The starting design was a nanobody (VHH) set against the zinc-finger domain of a transcription factor from an unclassified Massilia. Its structure and every binding effect that follows were predicted from modelled interfaces, and nothing was measured.

Target: MEAYWYKVCPRCDGQGRLVICKRSDNGALFFHCDECEAAWNTAPEIGDPGKVFMGLDIPATRAGMDDIARHGWTQYAKKPYHK

Starting nanobody: EVQLVESGGGLVQPGGSLRLSCAASGFTDGTYVMSWVRQAPGKGLEWVSYINVRTGRINYADSVKGRFTISRDNSKNTLYLQMNSLRAEDTASYYCARREDGYIIRTVWGQGTLVTVSS

Folding the sequences together gives this model.
């Protein structure tokens, strides 16, 4: 299964990677740190402490390229995620 | 199957210390991040700390830096949170949480342990 990440997480001092994920309940995409669990719904909101939420209790899958392309997010999906 | 059981909560005076334990059974493939998360009465979830048990990387929320220490027993699947210089605002149910990595991202939660900081 292919997955993608966008950039290093600003909340955990670059320790984590922001993986592109898909909510199981409605299919919306979001960015989710694979270390500190910080999440943001859109790329412009990344790093905004007023827009961060905790991804720990959001059921999700890693988003594949079909979902990424359908949502117009291909510009963020430049880095394969192989964690 | 991952299971998490917290212990070590209780009543403590301000300035006191407690050590929480989280006994974990098993790990799945992929990234192994374990977290402490707390919920004060009537409030939302607040992330406290994480450790990546594969790499040893650690970080803390600003509200607890310098007072709390996350650690793990390398010979056991037990996560610890040493809480020093406790304050009334640290009163919360404390949960350990673990991400199960794979195609489906899922978090396993313990049942929590209550910490009350009061005179």
């Amino acid at each position: 299964m292919e997955a993608y990440w966008y950039k290093v997480c600003p909340r955990c001092d670059g320790q984590g990677r922001l993986v592109i994920c898909k909510r199981s309940d409605n299919g919306a995409l979001f960015f989710h740190c694979d270390e500190c669990e910080a999440a943001w719904n859109t790329a412009p909101e990344i790093g905004d402490p007023g827009k961060v939420f905790m991804g720990l209790d959001i059921p999700a899958t890693r988003a594949g390229m079909d979902d990424i392309a359908r949502h117009g997010w291909t510009q963020y999906a430049k880095k394969p995620y192989h964690k | 199957e991952v299971q998490l059981v917290e212990s070590g909560g209780g009543l403590v005076q301000p300035g006191g210390s407690l050590r929480l334990s989280c006994a974990a059974s098993g790990f799945t493939d992929g990234t192994y991040v374990m977290s402490w998360v707390r919920q004060a009465p009537g409030k939302g979830l607040e992330w406290v700390s994480y450790i990546n048990v594969r790499t040893g990387r650690i970080n803390y929320a600003d509200s607890v830096k310098g007072r709390f220490t996350i650690s793990r027993d390398n010979s056991k699947n037990t996560l610890y949170l040493q809480m020093n210089s406790l304050r009334a605002e640290d009163t919360a149910s404390y949960y350990c949480a673990r991400r199960e990595d794979g195609y489906i991202i899922r978090t396993v939660w313990g049942q929590g342990t209550l910490v009350t900081v009061s005179s």

Residues are numbered sequentially along each chain, without an antibody scheme. The nanobody's CDR1 and CDR2 gathered around the target's E35 and C36, while its framework covered the target's M54 and L56. In CDR3, R99 and D101 formed salt bridges with the target's E37 and R62, and I105 made a backbone hydrogen bond with the target's A60. Each variant was built on, and compared with, the best design so far, which we will call the template.

We began in CDR3 with Y103→G + I105→M, and the predicted effect on binding was a large improvement. Glycine gave up the tyrosine's contacts with the target's M1 and R62. Methionine kept the backbone bond to the target's A60 and lay along A60, T61 and R62. Shedding a bulky ring may have let the loop settle, though neither substitution was tested alone. The pair became the template.

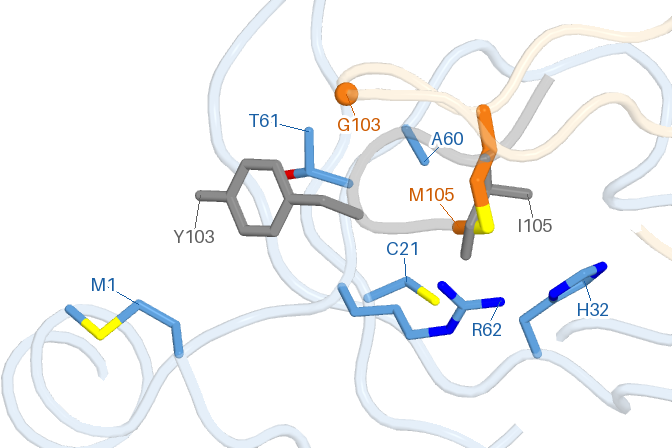
Y103→G and I105→M near the target's A60, T61 and R62, with old side chains in gray, new ones in orange and target residues in blue. Here and below, any dashes link polar atoms that lie close in one sampled model; the description keeps to bonds found in a majority of the models.

With V33→K + Y50→H + R99→V engineered in, the target was expected to find the nanobody a much looser partner. In CDR1, K33 gained a salt bridge to the target's E37. But H50, in CDR2, lost the tyrosine's contacts with the target's Q15 and C36, and V99 hardly reached the target at all. A new charge pair evidently could not cover those losses.

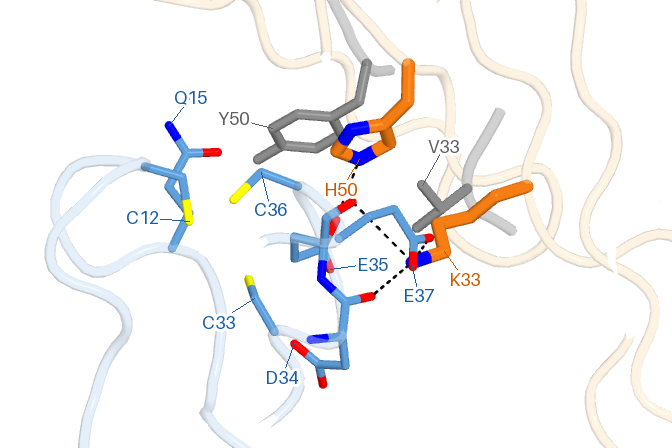
V33→K and Y50→H beside the target's Q15 and D34 to E37.

For V33→T + R57→F, the computed result was weaker binding. T33 hydrogen-bonded to the backbone of the target's E35, and F57, in CDR2, rested against the target's Q15 in place of the arginine's hydrogen bond. Nearby, the binder's Y50 lost its hydrogen bonds to both residues, which may have contributed.

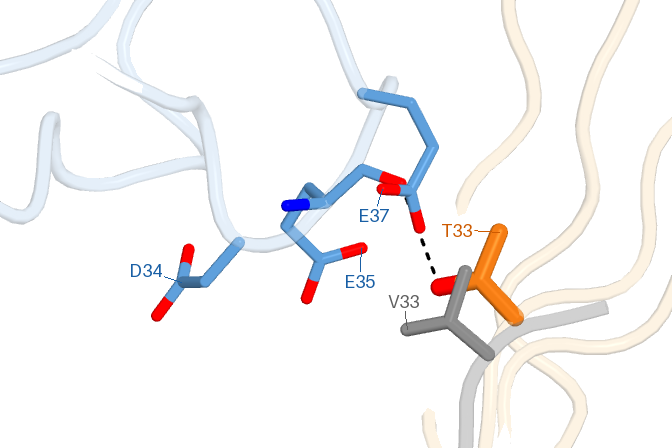
V33→T beside the target's D34, E35 and E37.

The predicted effect of G103→N + I104→M, judged against the template, was a reduction in binding. Asparagine only skimmed the target's A60 to R62, and methionine gave up the isoleucine's packing against the target's P59. Neither new side chain seemed to find a firm seat.

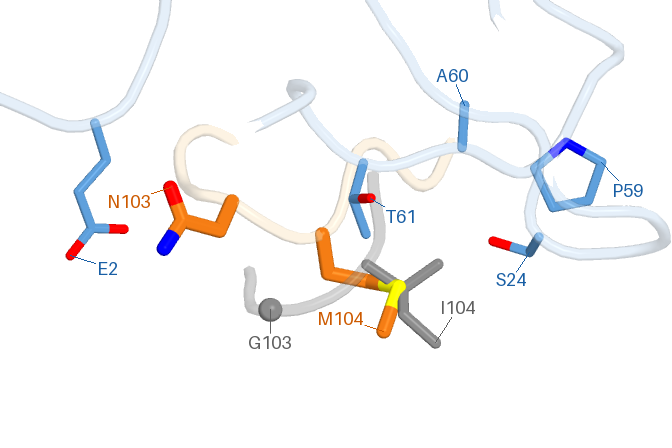
G103→N and I104→M near the target's P59, A60 and T61.

D101→V + I104→L made the nanobody a far looser partner in the prediction. Valine, having no charge, could not keep the salt bridge with the target's R62, and leucine slipped off the target's P59. The lost charge pair was a plausible cause, although it was not isolated.

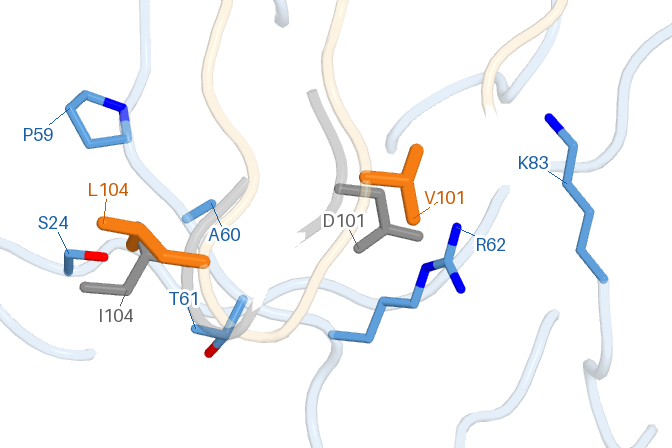
D101→V and I104→L with the target's P59 to R62 and K83.

Next came D101→Y + M105→L + R106→I, with much weaker computed binding. The complex could not be placed reliably, so we had no new contacts to read. The substitutions removed the acid facing the target's R62, the methionine beside it and an arginine that had just grazed the target's P59.

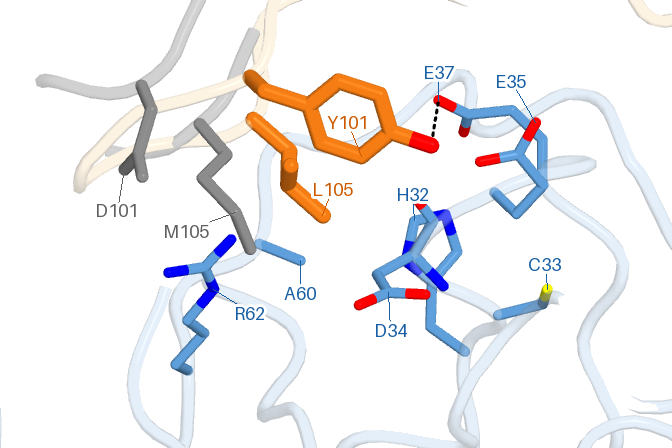
D101→Y and M105→L with the target's D34, E35, A60 and R62.

The effect of V33→D + N59→R + M105→S was a large predicted loss, again without a dependable pose. On the template's geometry, D33 would face the target's acidic E35, and R59, in CDR2, would approach the target's R11. Like charges may have repelled, and serine offered little of the methionine's packing surface.

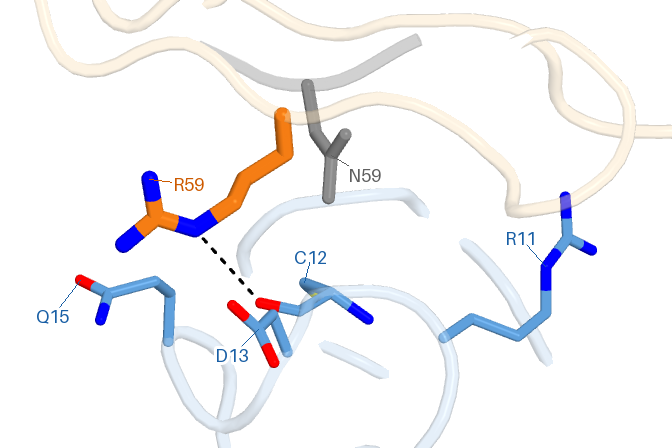
N59→R near the target's R11, C12, D13 and Q15.

Given S35→D + G103→A, the target was expected to hold the nanobody far more loosely. The binding geometry was uncertain here too. The binder's S35 had sat at the edge of the target's E37 and L56, an awkward spot for another acid, though the added methyl group at 103 could also have mattered.

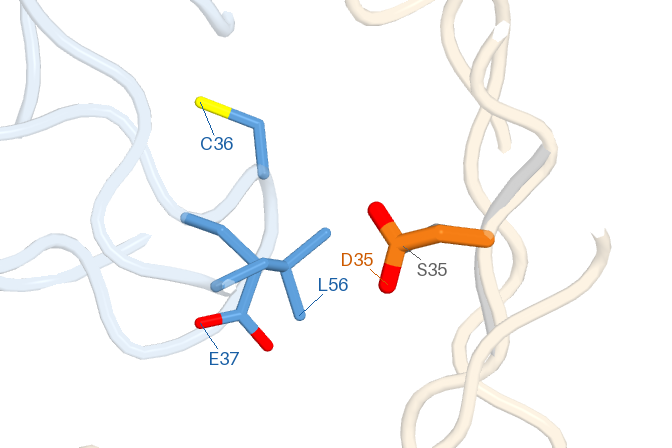
S35→D laid onto the template's pose, near the target's C36, E37 and L56.

V33→L + D101→Y was computed to bind much more weakly. Leucine extended the valine's packing from the target's E35 to E37, but tyrosine only brushed the target's R62. Every variant that had replaced D101 had now fared badly, which suggested that its salt bridge mattered.

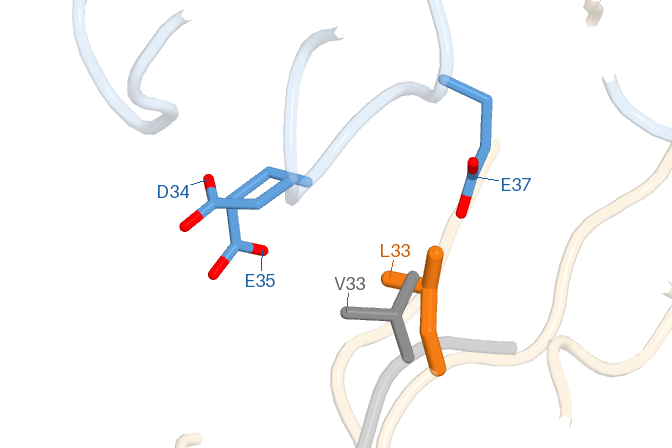
V33→L beside the target's D34, E35 and E37.

For Y50→E + N59→D, the predicted effect was a steep reduction in binding, and no convincing pose emerged. The tyrosine had hydrogen-bonded to the target's Q15 and E35. Acids at these two CDR2 positions would lie near the target's D13 and E35, so repulsion was a reasonable guess.

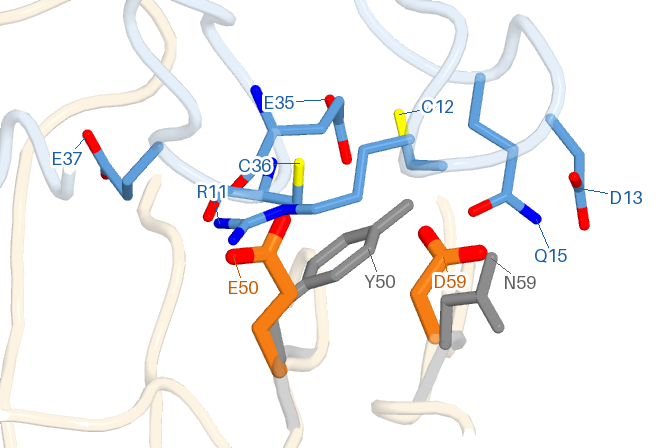
Y50→E and N59→D laid onto the template's pose, near the target's R11, D13, Q15 and E35.

With R57→F + I58→T + R99→L, the nanobody was predicted to be a tighter partner. F57 leaned on the target's Q15, and T58 made no lasting contact. L99 exchanged the arginine's hydrogen bonds to the target's G55 and I58 backbone for packing against its L56 and E37. Since F57 had already appeared in a weaker variant, leucine meeting leucine was an attractive explanation, but an unproven one. All three substitutions went into the template.

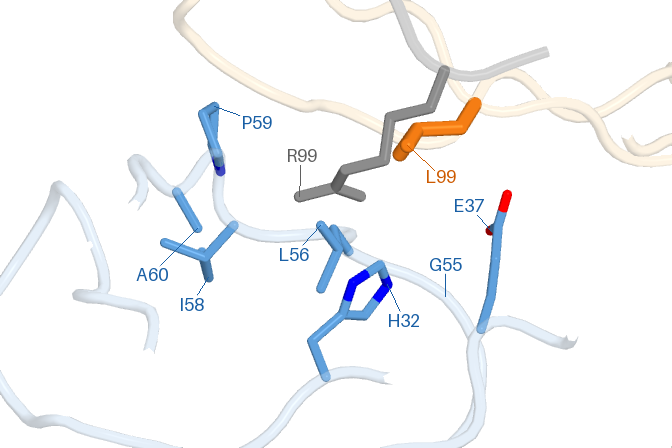
R99→L among the target's H32, E37, G55, L56 and I58.

The computation for N59→W + L99→N gave far weaker binding and no trustworthy pose. Tryptophan may have crowded the target's R11 to D13, which asparagine had only skirted. At 99, a polar amide replaced the hydrophobic partner of the target's L56.

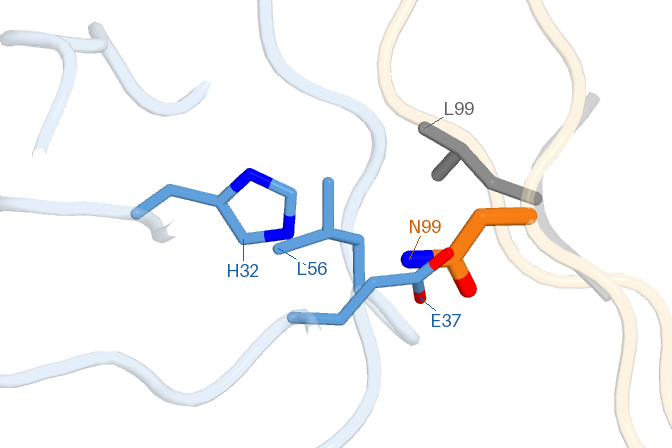
L99→N laid onto the template's pose, near the target's H32, E37 and L56.

V33→I + Y50→S + I104→Y brought a large reduction in predicted binding. I33 moved from the target's E35 to D34 and E37, and Y104 met the target's S24. Serine appeared too short to replace the tyrosine's packing against the target's C12, E35 and C36. The pose shifted, and the binder's L99 lost hold of the target's L56 and E37.

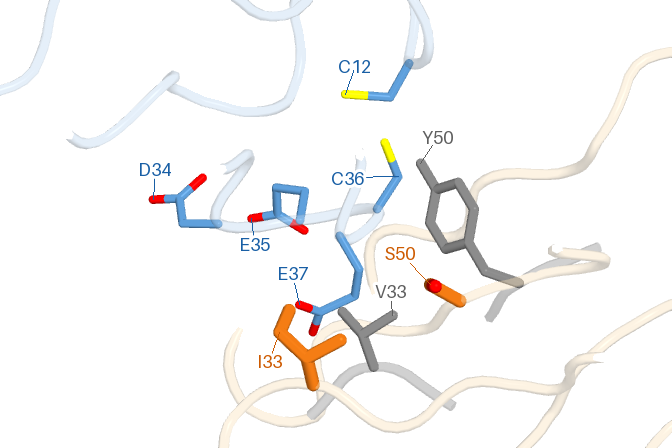
V33→I and Y50→S beside the target's C12 and D34 to E37.

F57→M + L99→Q + R106→H was expected to leave the target with a much looser partner. The substitutions removed side chains that had rested on the target's Q15, L56 and P59, respectively, and the resulting pose was too uncertain to interpret. Once again, an amide at 99 accompanied a heavy loss.

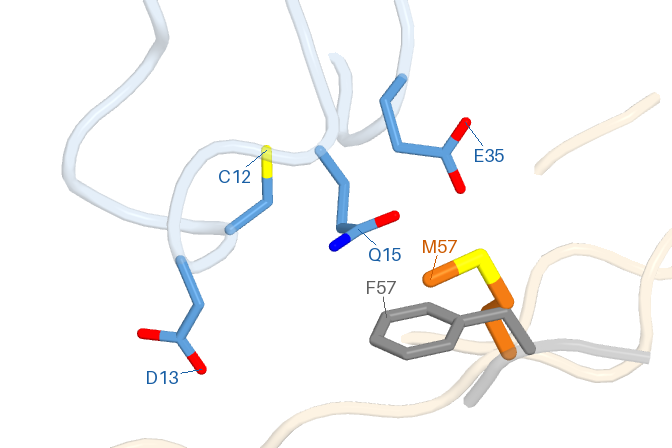
F57→M near the target's C12, D13, Q15 and E35.

For Y50→W + I104→L, computed binding was essentially unaltered. Tryptophan stayed on the target's C36 and traded C12 and E35 for R11, while leucine settled against the target's P59. These looked like even exchanges, and we kept the template. They also hinted that D101→V, more than I104→L, lay behind that earlier pair's loss.

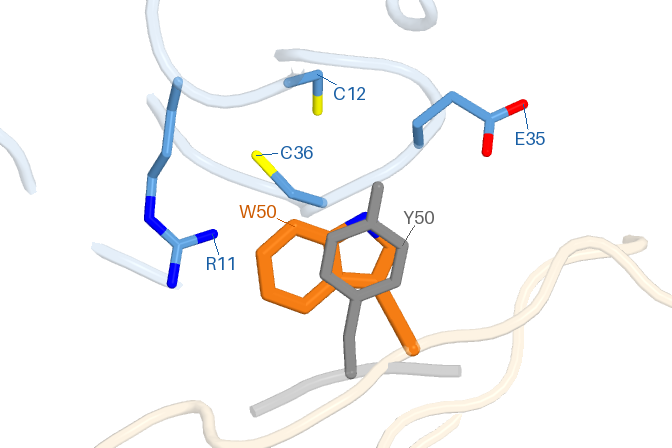
Y50→W beside the target's R11, C12, E35 and C36.

The predicted effect of V33→F + Y50→N was an improvement. The pose shifted, with F33 spreading across the target's E35, C36 and E37, and N50 hydrogen-bonding to the C36 backbone and to E37. The binder's N52 also gained bonds to the backbone of the target's D34 and E35. Perhaps shrinking 50 made room for a ring at 33, while the amide supplied a donor suited to this acidic turn. This pair became the template.

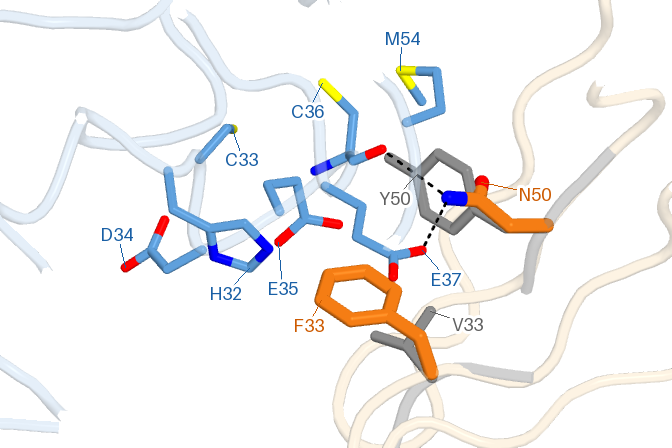
V33→F and Y50→N beside the target's D34 to E37, with the old binder laid onto the new pose.

F33→T + N50→L + I104→E made a looser partner in the prediction. T33 hydrogen-bonded to the target's E35 and E104 to its S24, but the ring's broad coverage was gone, and L50 merely lay against the target's C36. The pose moved and the binder's N52 lost its backbone bonds, suggesting that they had depended on the pair at 33 and 50.

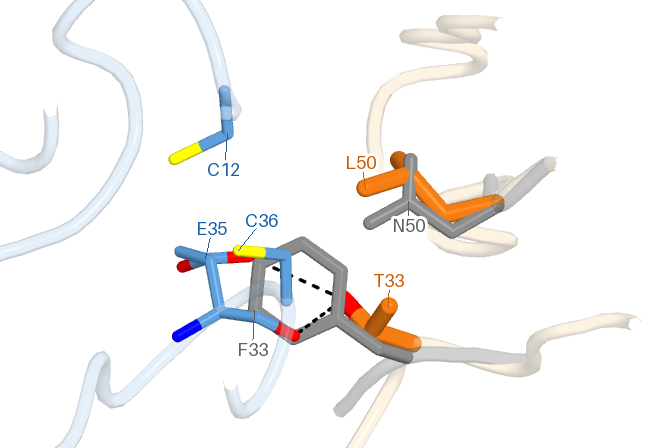
F33→T and N50→L beside the target's C12, E35 and C36, with the old binder laid onto the new pose.

Computed binding for T55→S + I104→E was about the same as the template's. In CDR2, serine kept the hydrogen bond to the target's E35 but lost the threonine's packing. Glutamate stayed against the target's T61 and added contacts with S24 and P59. With no net gain, the template stood.

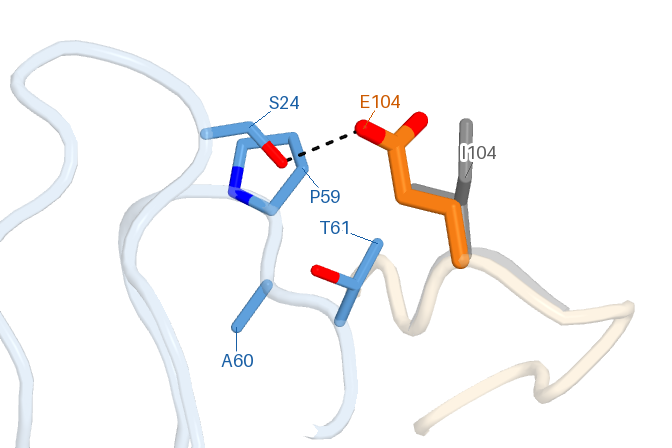
I104→E near the target's S24, P59, A60 and T61.

The effect of N50→L + T55→S was a large reduction in predicted binding. S55 still bonded to the target's E35. Leucine touched the target's C36 and E37 but could not hydrogen-bond to them, and the binder's N59 lost contact with the target's R11 and C36. Because S55 had just been tolerated, the likelier cause was the loss of N50.

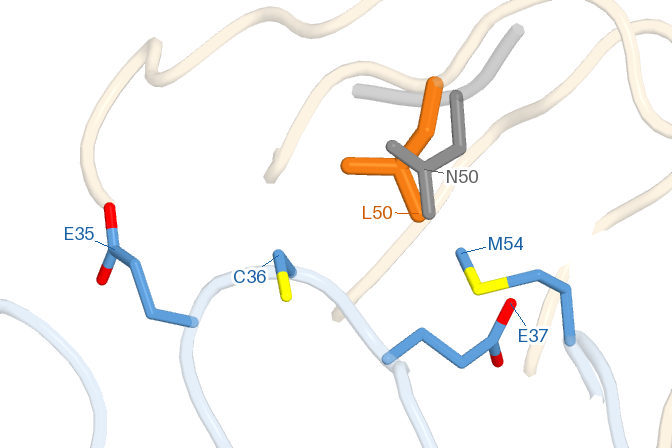
N50→L beside the target's E35, C36, E37 and M54.

The best design overall therefore carried V33→F + Y50→N + R57→F + I58→T + R99→L + Y103→G + I105→M. It had a confidently modelled interface and far better predicted binding than the start.

Final nanobody: EVQLVESGGGLVQPGGSLRLSCAASGFTDGTYFMSWVRQAPGKGLEWVSNINVRTGFTNYADSVKGRFTISRDNSKNTLYLQMNSLRAEDTASYYCARLEDGGIMRTVWGQGTLVTVSS

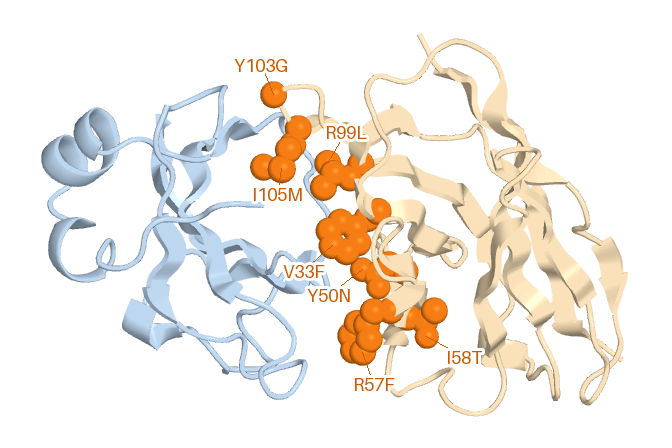
The final complex, with the target in pale blue, the binder in pale orange and the side chains that differ from the start as orange spheres.

So what did this target want? At its acidic turn, D34 to E37, the predictions favored an aromatic ring at binder position 33 together with asparagine at 50, supported by hydrogen bonds from N52 and a hydroxyl at 55. The binder's F57 covered the target's C12 and E35, and its N59 bonded to the target's R11. At the target's hydrophobic M54 and L56, they favored the binder's W47 and a leucine at 99. Along the target's A60 to R62, they favored methionine at 105 with its backbone bond, glycine at 103, and aspartate at 101 to pair with the arginine. Position 104 was more forgiving, accepting leucine or glutamate in neutral variants.

The substitutions always came in groups, so these preferences remain inferences. With that caution, the predictions argued against adding acids near the acidic turn, putting charge or bulk at 59, placing an amide at 99, removing D101, or trading the hydrogen bonds of N50 for hydrophobic contact alone.